User: The target is a DUF4177 domain-containing protein, and the binder is a nanobody.

Target sequence: MLKWEYALLVRRRQAATTDVGWEVVFVWYGPDGSMVDVTPYGDTALAHLNRAGDQGWELVAMSEDPSLPGNNELHRYHLKRPKAVTPPPRQRMRAGGRPRRTISG

Starting nanobody: EVQLVESGGGVVQPGGSLRLSCAASGSTSYLFFMYWYRQAAGIERELIATISIGGRANYVDSVKGRFTISRDNSENTMYLQMNSLRAEDTGLYYCAAERLLPTKANMYWGQGTLVTVSS

Where do they meet?

Reply: Mainly along target strands, where Val25, Val27, Tyr29 and Met35 offer hydrophobic surface, and Arg12, Gln14, Glu23, Asp37 and Arg76 offer polar partners. Numbering is sequential along each chain, not by an antibody scheme. All structures and outcomes here are computed, not measured.

User: The first trial is Y30M+Y35W, in CDR1. Tyr30 rests on target Met35, while Tyr35 grazes target Arg12 and Gln14. What is the predicted effect on binding?

Reply: Negative, so the start remains the working design. The variant cannot be placed reliably, leaving no contacts to explain why.

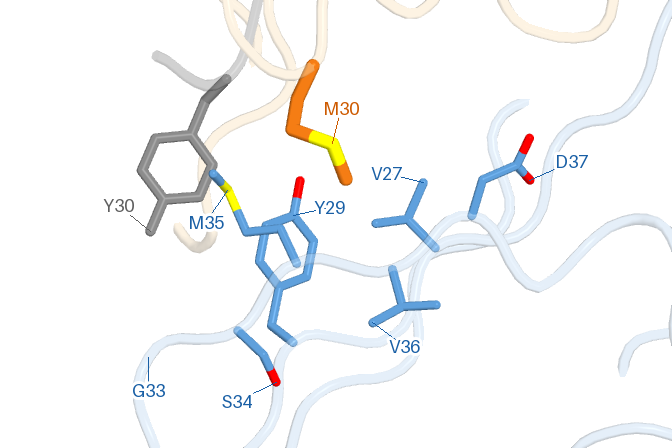
Y30M near target Tyr29, Gly33 and Met35, with the old side chain gray, the new one orange and target residues blue. These views use one predicted model apiece and draw its polar contacts as dashes; the description keeps to bonds found in a majority of the models.

User: In Y35L+K104S, Tyr35 changes along with CDR3's Lys104, which skims target Arg76. How does this variant fare?

Reply: Far better in the prediction, and it becomes the working design. Leu35 has no steady contact, and Ser104 still only skims Arg76. Elsewhere, binder Ser52 gains a hydrogen bond to target Asp37, and binder Leu47 and Ile53 meet target Thr17 and Met35, though binder Phe32 and Phe33 lose some packing. The benefit may be indirect, through a resettled interface.

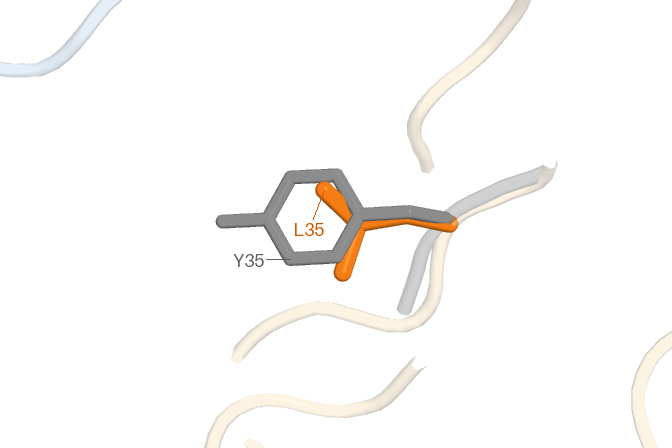
Y35L, with the old binder laid onto the new pose.

User: Binder Leu31 brushes target Met35, and Phe33 lies against target Gln14 and Val25. Would L31I+F33S leave binding unaffected?

Reply: No, predicted binding rises, and both substitutions are kept. Ile31 still brushes Met35, while Ser33 hydrogen-bonds to Gln14. Binder Phe32 now meets Gln14 and Val25, suggesting that a small polar neighbor gives its ring room.

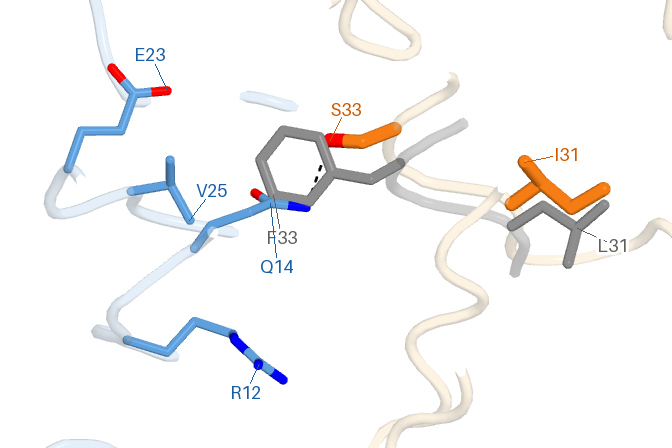
L31I+F33S near target Arg12, Gln14, Glu23 and Val25.

User: CDR2's Asn58 lightly contacts target Thr17 and Glu23, and CDR3's Thr103 grazes target Arg76. What does N58K+T103E do to affinity?

Reply: It lowers predicted affinity, so neither is kept. Lys58 reaches target Trp22, and Glu103 makes a backbone hydrogen bond to Arg76. However, binder Phe32 and Ser33 both lose target Gln14, which may outweigh those gains.

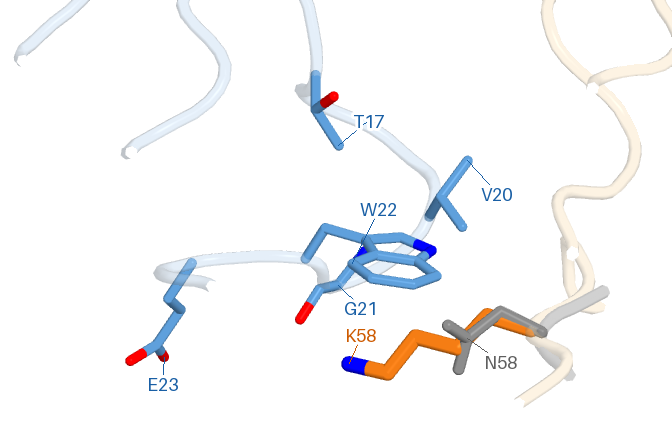
N58K near target Thr17, Trp22 and Glu23.

User: I31F+L100K replaces Ile31, at the edge of target Met35, and CDR3's Leu100, which leans on target Arg12 and has a backbone hydrogen bond to target Tyr29. What is the effect?

Reply: Strongly negative, as modelled, with no dependable pose; the pair is dropped. Lysine beside Arg12 could be repelled, though the bulkier Phe31 may also contribute.

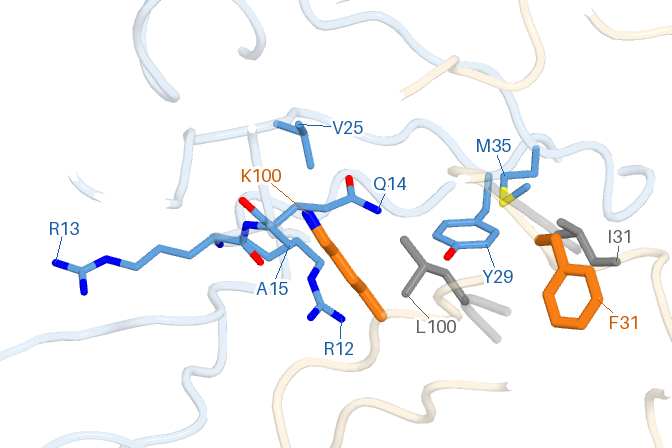
I31F+L100K overlaid on the earlier pose, near target Arg12, Tyr29 and Met35.

User: Binder Phe32 spans target Gln14, Val25, Val27, Met35 and Asp37. Binder Pro102 sits against target Tyr29, with a backbone hydrogen bond to target Arg76. How does F32L+P102R fare?

Reply: Far worse by prediction, so the working design stands. No clear binding arrangement emerges. Both substitutions remove rings from largely hydrophobic contacts, and either could be responsible.

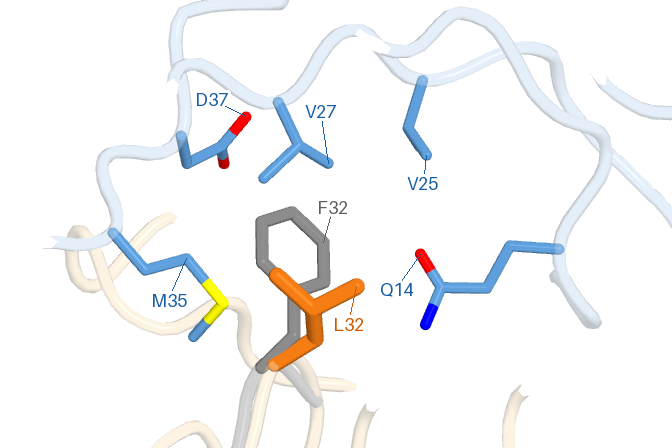
F32L overlaid on the earlier pose, near target Val25, Val27 and Met35.

User: E98T+L100F changes Leu100, beside target Arg12, and Glu98, which forms a salt bridge with that arginine and a hydrogen bond with target Gln14. Is binding unaffected?

Reply: No, it is expected to rise, and this becomes the working design. Thr98 only grazes Gln14, while Phe100 keeps the Arg12 contact and the backbone bond to target Tyr29. An aromatic face against arginine may more than repay the lost salt bridge, but neither substitution is tested alone.

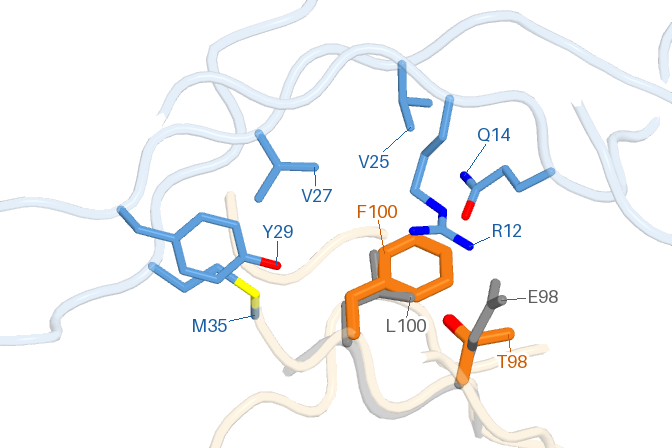
E98T+L100F near target Arg12, Gln14 and Tyr29.

User: Binder Thr103 now has a backbone hydrogen bond to target Arg76, and Ala105 just reaches target Arg12. What does T103D+A105L do to affinity?

Reply: Computed affinity falls sharply, and the pair is discarded. Leu105 presses against Arg12, but Asp103 loses the backbone bond, and binder Ser52 loses packing with target Asp37. Other contacts form, so these losses do not fully explain so large a drop.

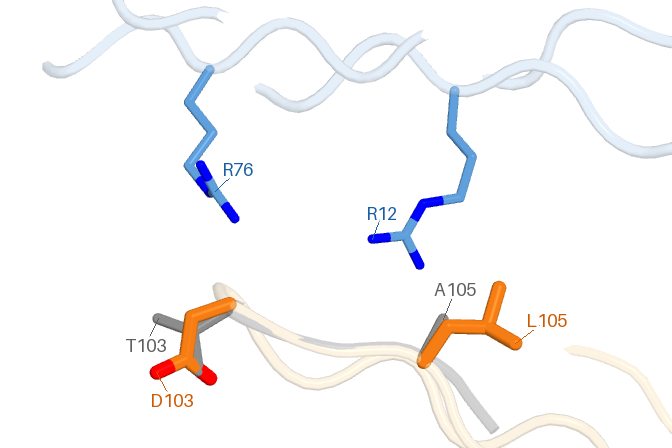
T103D+A105L near target Arg12 and Arg76.

User: Binder Tyr30 covers target Tyr29, Gly33 and Met35, hydrogen-bonding to Gly33's backbone. CDR2's Tyr59 has a backbone bond to target Thr17. What is the effect of Y30I+Y59S?

Reply: Strongly negative in the prediction, so both tyrosines stay. The pose is uncertain, but isoleucine lacks Tyr30's broad ring and hydroxyl, a plausible cost.

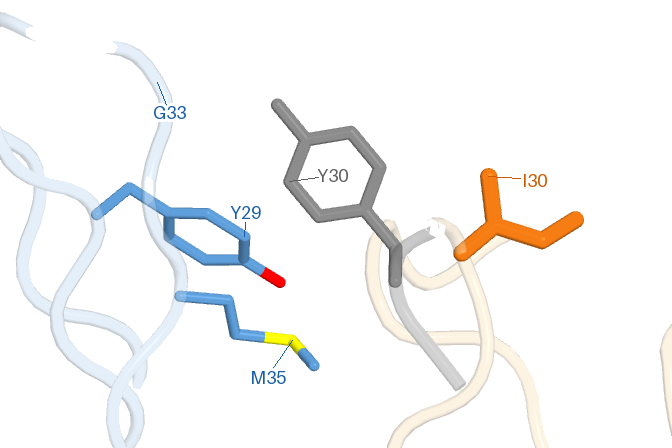
Y30I overlaid on the earlier pose, near target Tyr29, Gly33 and Met35.

User: Y30G+T103D changes that same Tyr30, plus Thr103 with its bond to target Arg76. How does it compare with the working design?

Reply: It is predicted to fare far worse and is set aside. Its placement is unresolved. Glycine removes the side chain and may loosen CDR1, although T103D also appears in an earlier losing trial.

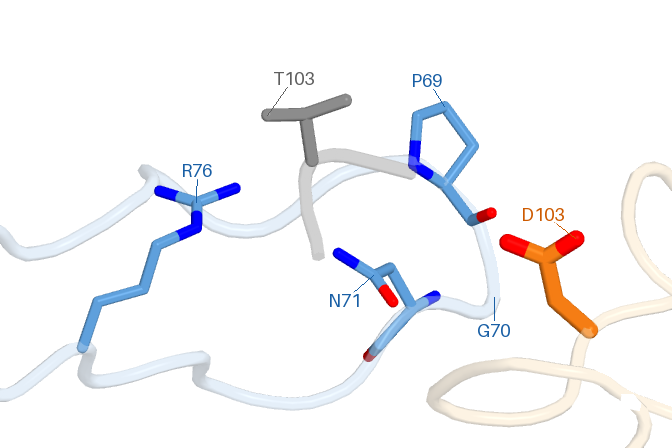
T103D overlaid on the earlier pose, near target Pro69, Gly70, Asn71 and Arg76.

User: CDR2's Gly54 skims target Asp37, and Pro102 contacts target Tyr29 and Arg76. Would G54I+P102F leave binding unchanged?

Reply: No, modelled binding drops steeply, and neither is kept. Without a trustworthy pose the cause is unclear, but glycine and proline may support loop shapes that larger residues disturb.

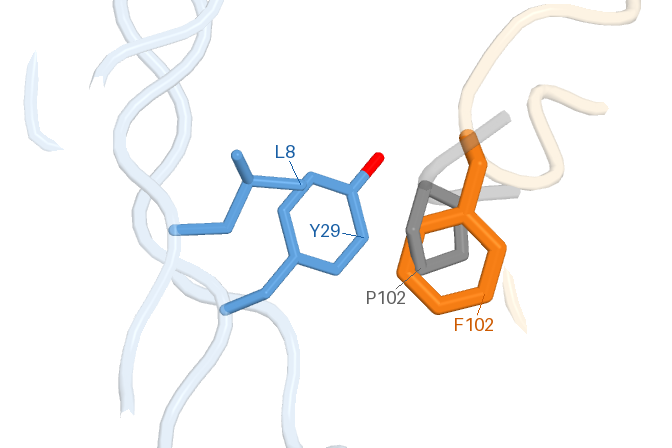
P102F near target Leu8 and Tyr29.

User: F32L+T98E changes Phe32, on the patch around target Val25 and Val27, and Thr98, which grazes target Gln14. What happens to affinity?

Reply: Predicted affinity falls greatly, with no reliable pose, and the working design stands. Earlier working designs accommodate Glu98, so suspicion falls mainly on Leu32, which probably covers the patch less fully.

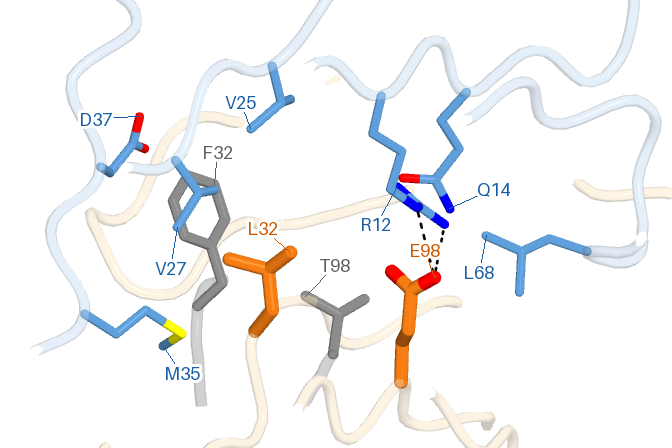
F32L+T98E near target Arg12, Gln14, Val25 and Val27.

User: Binder Phe100 lies against target Arg12 with a backbone bond to target Tyr29, and Ala105 just reaches that arginine. What is the effect of F100V+A105M?

Reply: The computed effect is strongly negative, so both are dropped. No convincing complex emerges. Valine may be too short to pack as leucine and phenylalanine do, or methionine may crowd the site.

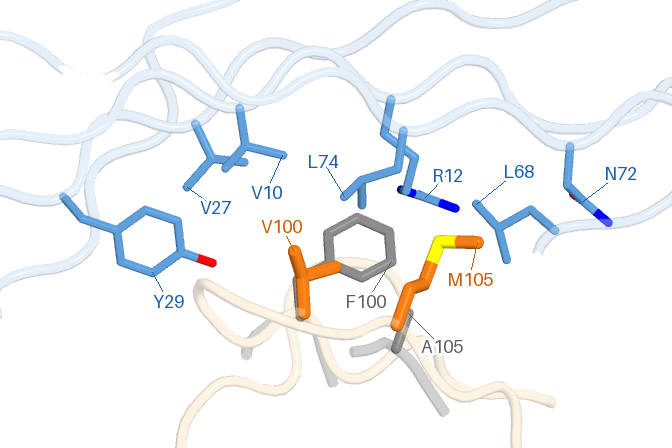
F100V+A105M near target Val10, Arg12, Val27 and Tyr29.

User: CDR2's Arg56 forms salt bridges with target Glu23 and Asp37 and rests on target Thr39 and Pro40. Binder Tyr59 has its backbone bond to target Thr17. How does R56T+Y59E fare?

Reply: Worse, as predicted, and it is not carried forward. Thr56 only brushes Pro40, and Glu59 only brushes Thr17. Removing the positive charge beside two acidic target residues probably contributes.

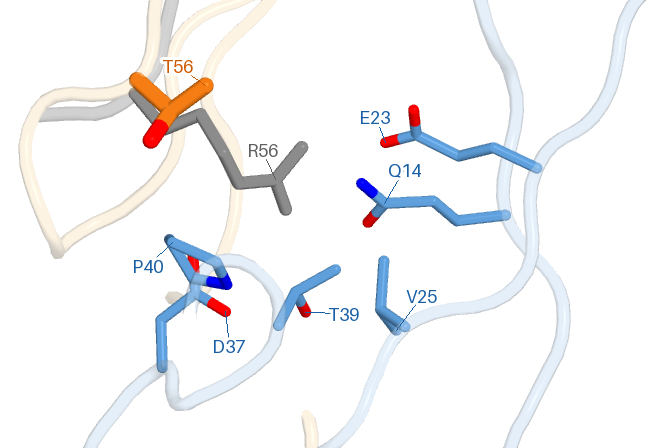
R56T near target Glu23, Asp37, Thr39 and Pro40.

User: F32L+S33F changes Phe32 on its hydrophobic patch and Ser33, which hydrogen-bonds to target Gln14. Does binding hold steady?

Reply: No, it is predicted to drop sharply, so both residues stay. The variant has no settled placement. A ring at binder position 33 apparently cannot stand in for one at 32.

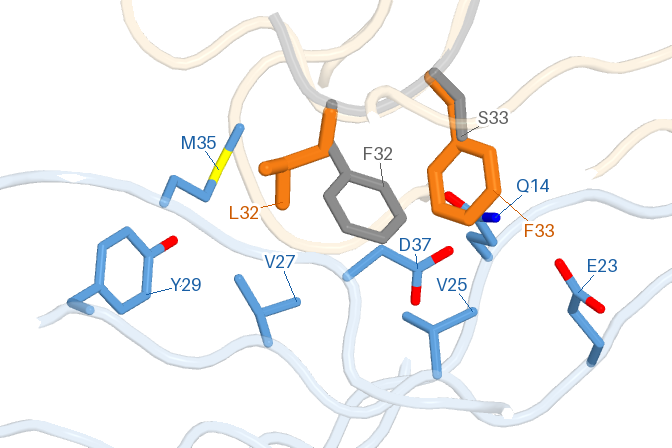
F32L+S33F overlaid on the earlier pose, near target Gln14, Val25, Val27 and Met35.

User: Binder Tyr30 covers target Tyr29, Gly33 and Met35, while Ser52 touches and hydrogen-bonds to target Asp37. What does Y30G+S52T do to affinity?

Reply: It greatly lowers expected affinity and is discarded. No pose is dependable, but every trial replacing Tyr30 loses, suggesting its ring matters. Threonine's own effect cannot be separated.

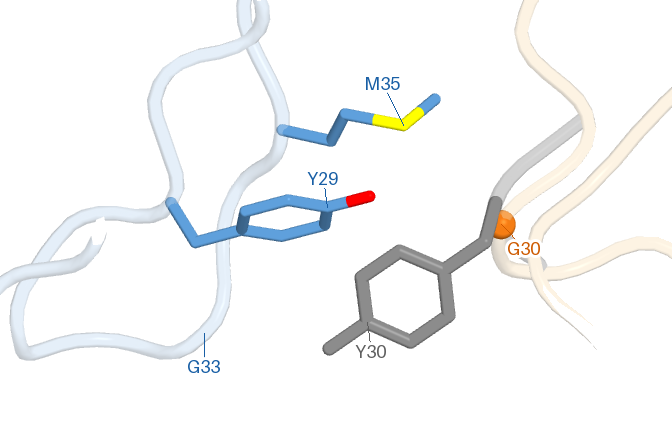
Y30G overlaid on the earlier pose, near target Tyr29, Gly33 and Met35.

User: Which design ranks highest overall?

Reply: The one carrying L31I+F33S+Y35L+E98T+L100F+K104S, predicted to be far better than the start, with a confidently modelled interface.

Its sequence: EVQLVESGGGVVQPGGSLRLSCAASGSTSYIFSMLWYRQAAGIERELIATISIGGRANYVDSVKGRFTISRDNSENTMYLQMNSLRAEDTGLYYCAATRFLPTSANMYWGQGTLVTVSS

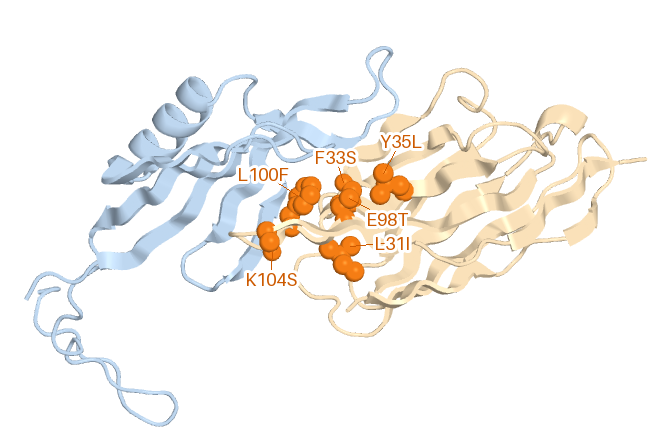
The whole final complex, with the target pale blue, the binder pale orange and side chains differing from the start as orange spheres.

User: What does this target want from a binder?

Reply: The predictions favor aromatic binder residues along the strands: Tyr30 over target Tyr29 and Met35, Phe32 over target Val25 and Val27, and Phe100 against target Arg12. Around them, the binder's small polar Ser33 and Ser52 bond to target Gln14 and Asp37, its Arg56 pairs with target Glu23 and Asp37, and its Pro102 and Thr103 make backbone bonds to target Arg76. The largest gain comes with the smaller Leu35 and Ser104 together.

Because substitutions come in pairs, individual preferences remain inferences. On the binder, the predictions disfavor losing the rings at 30 and 32, replacing Arg56 or Pro102, lysine or valine at 100, acids at 103 despite the nearby arginine, and added bulk at 105.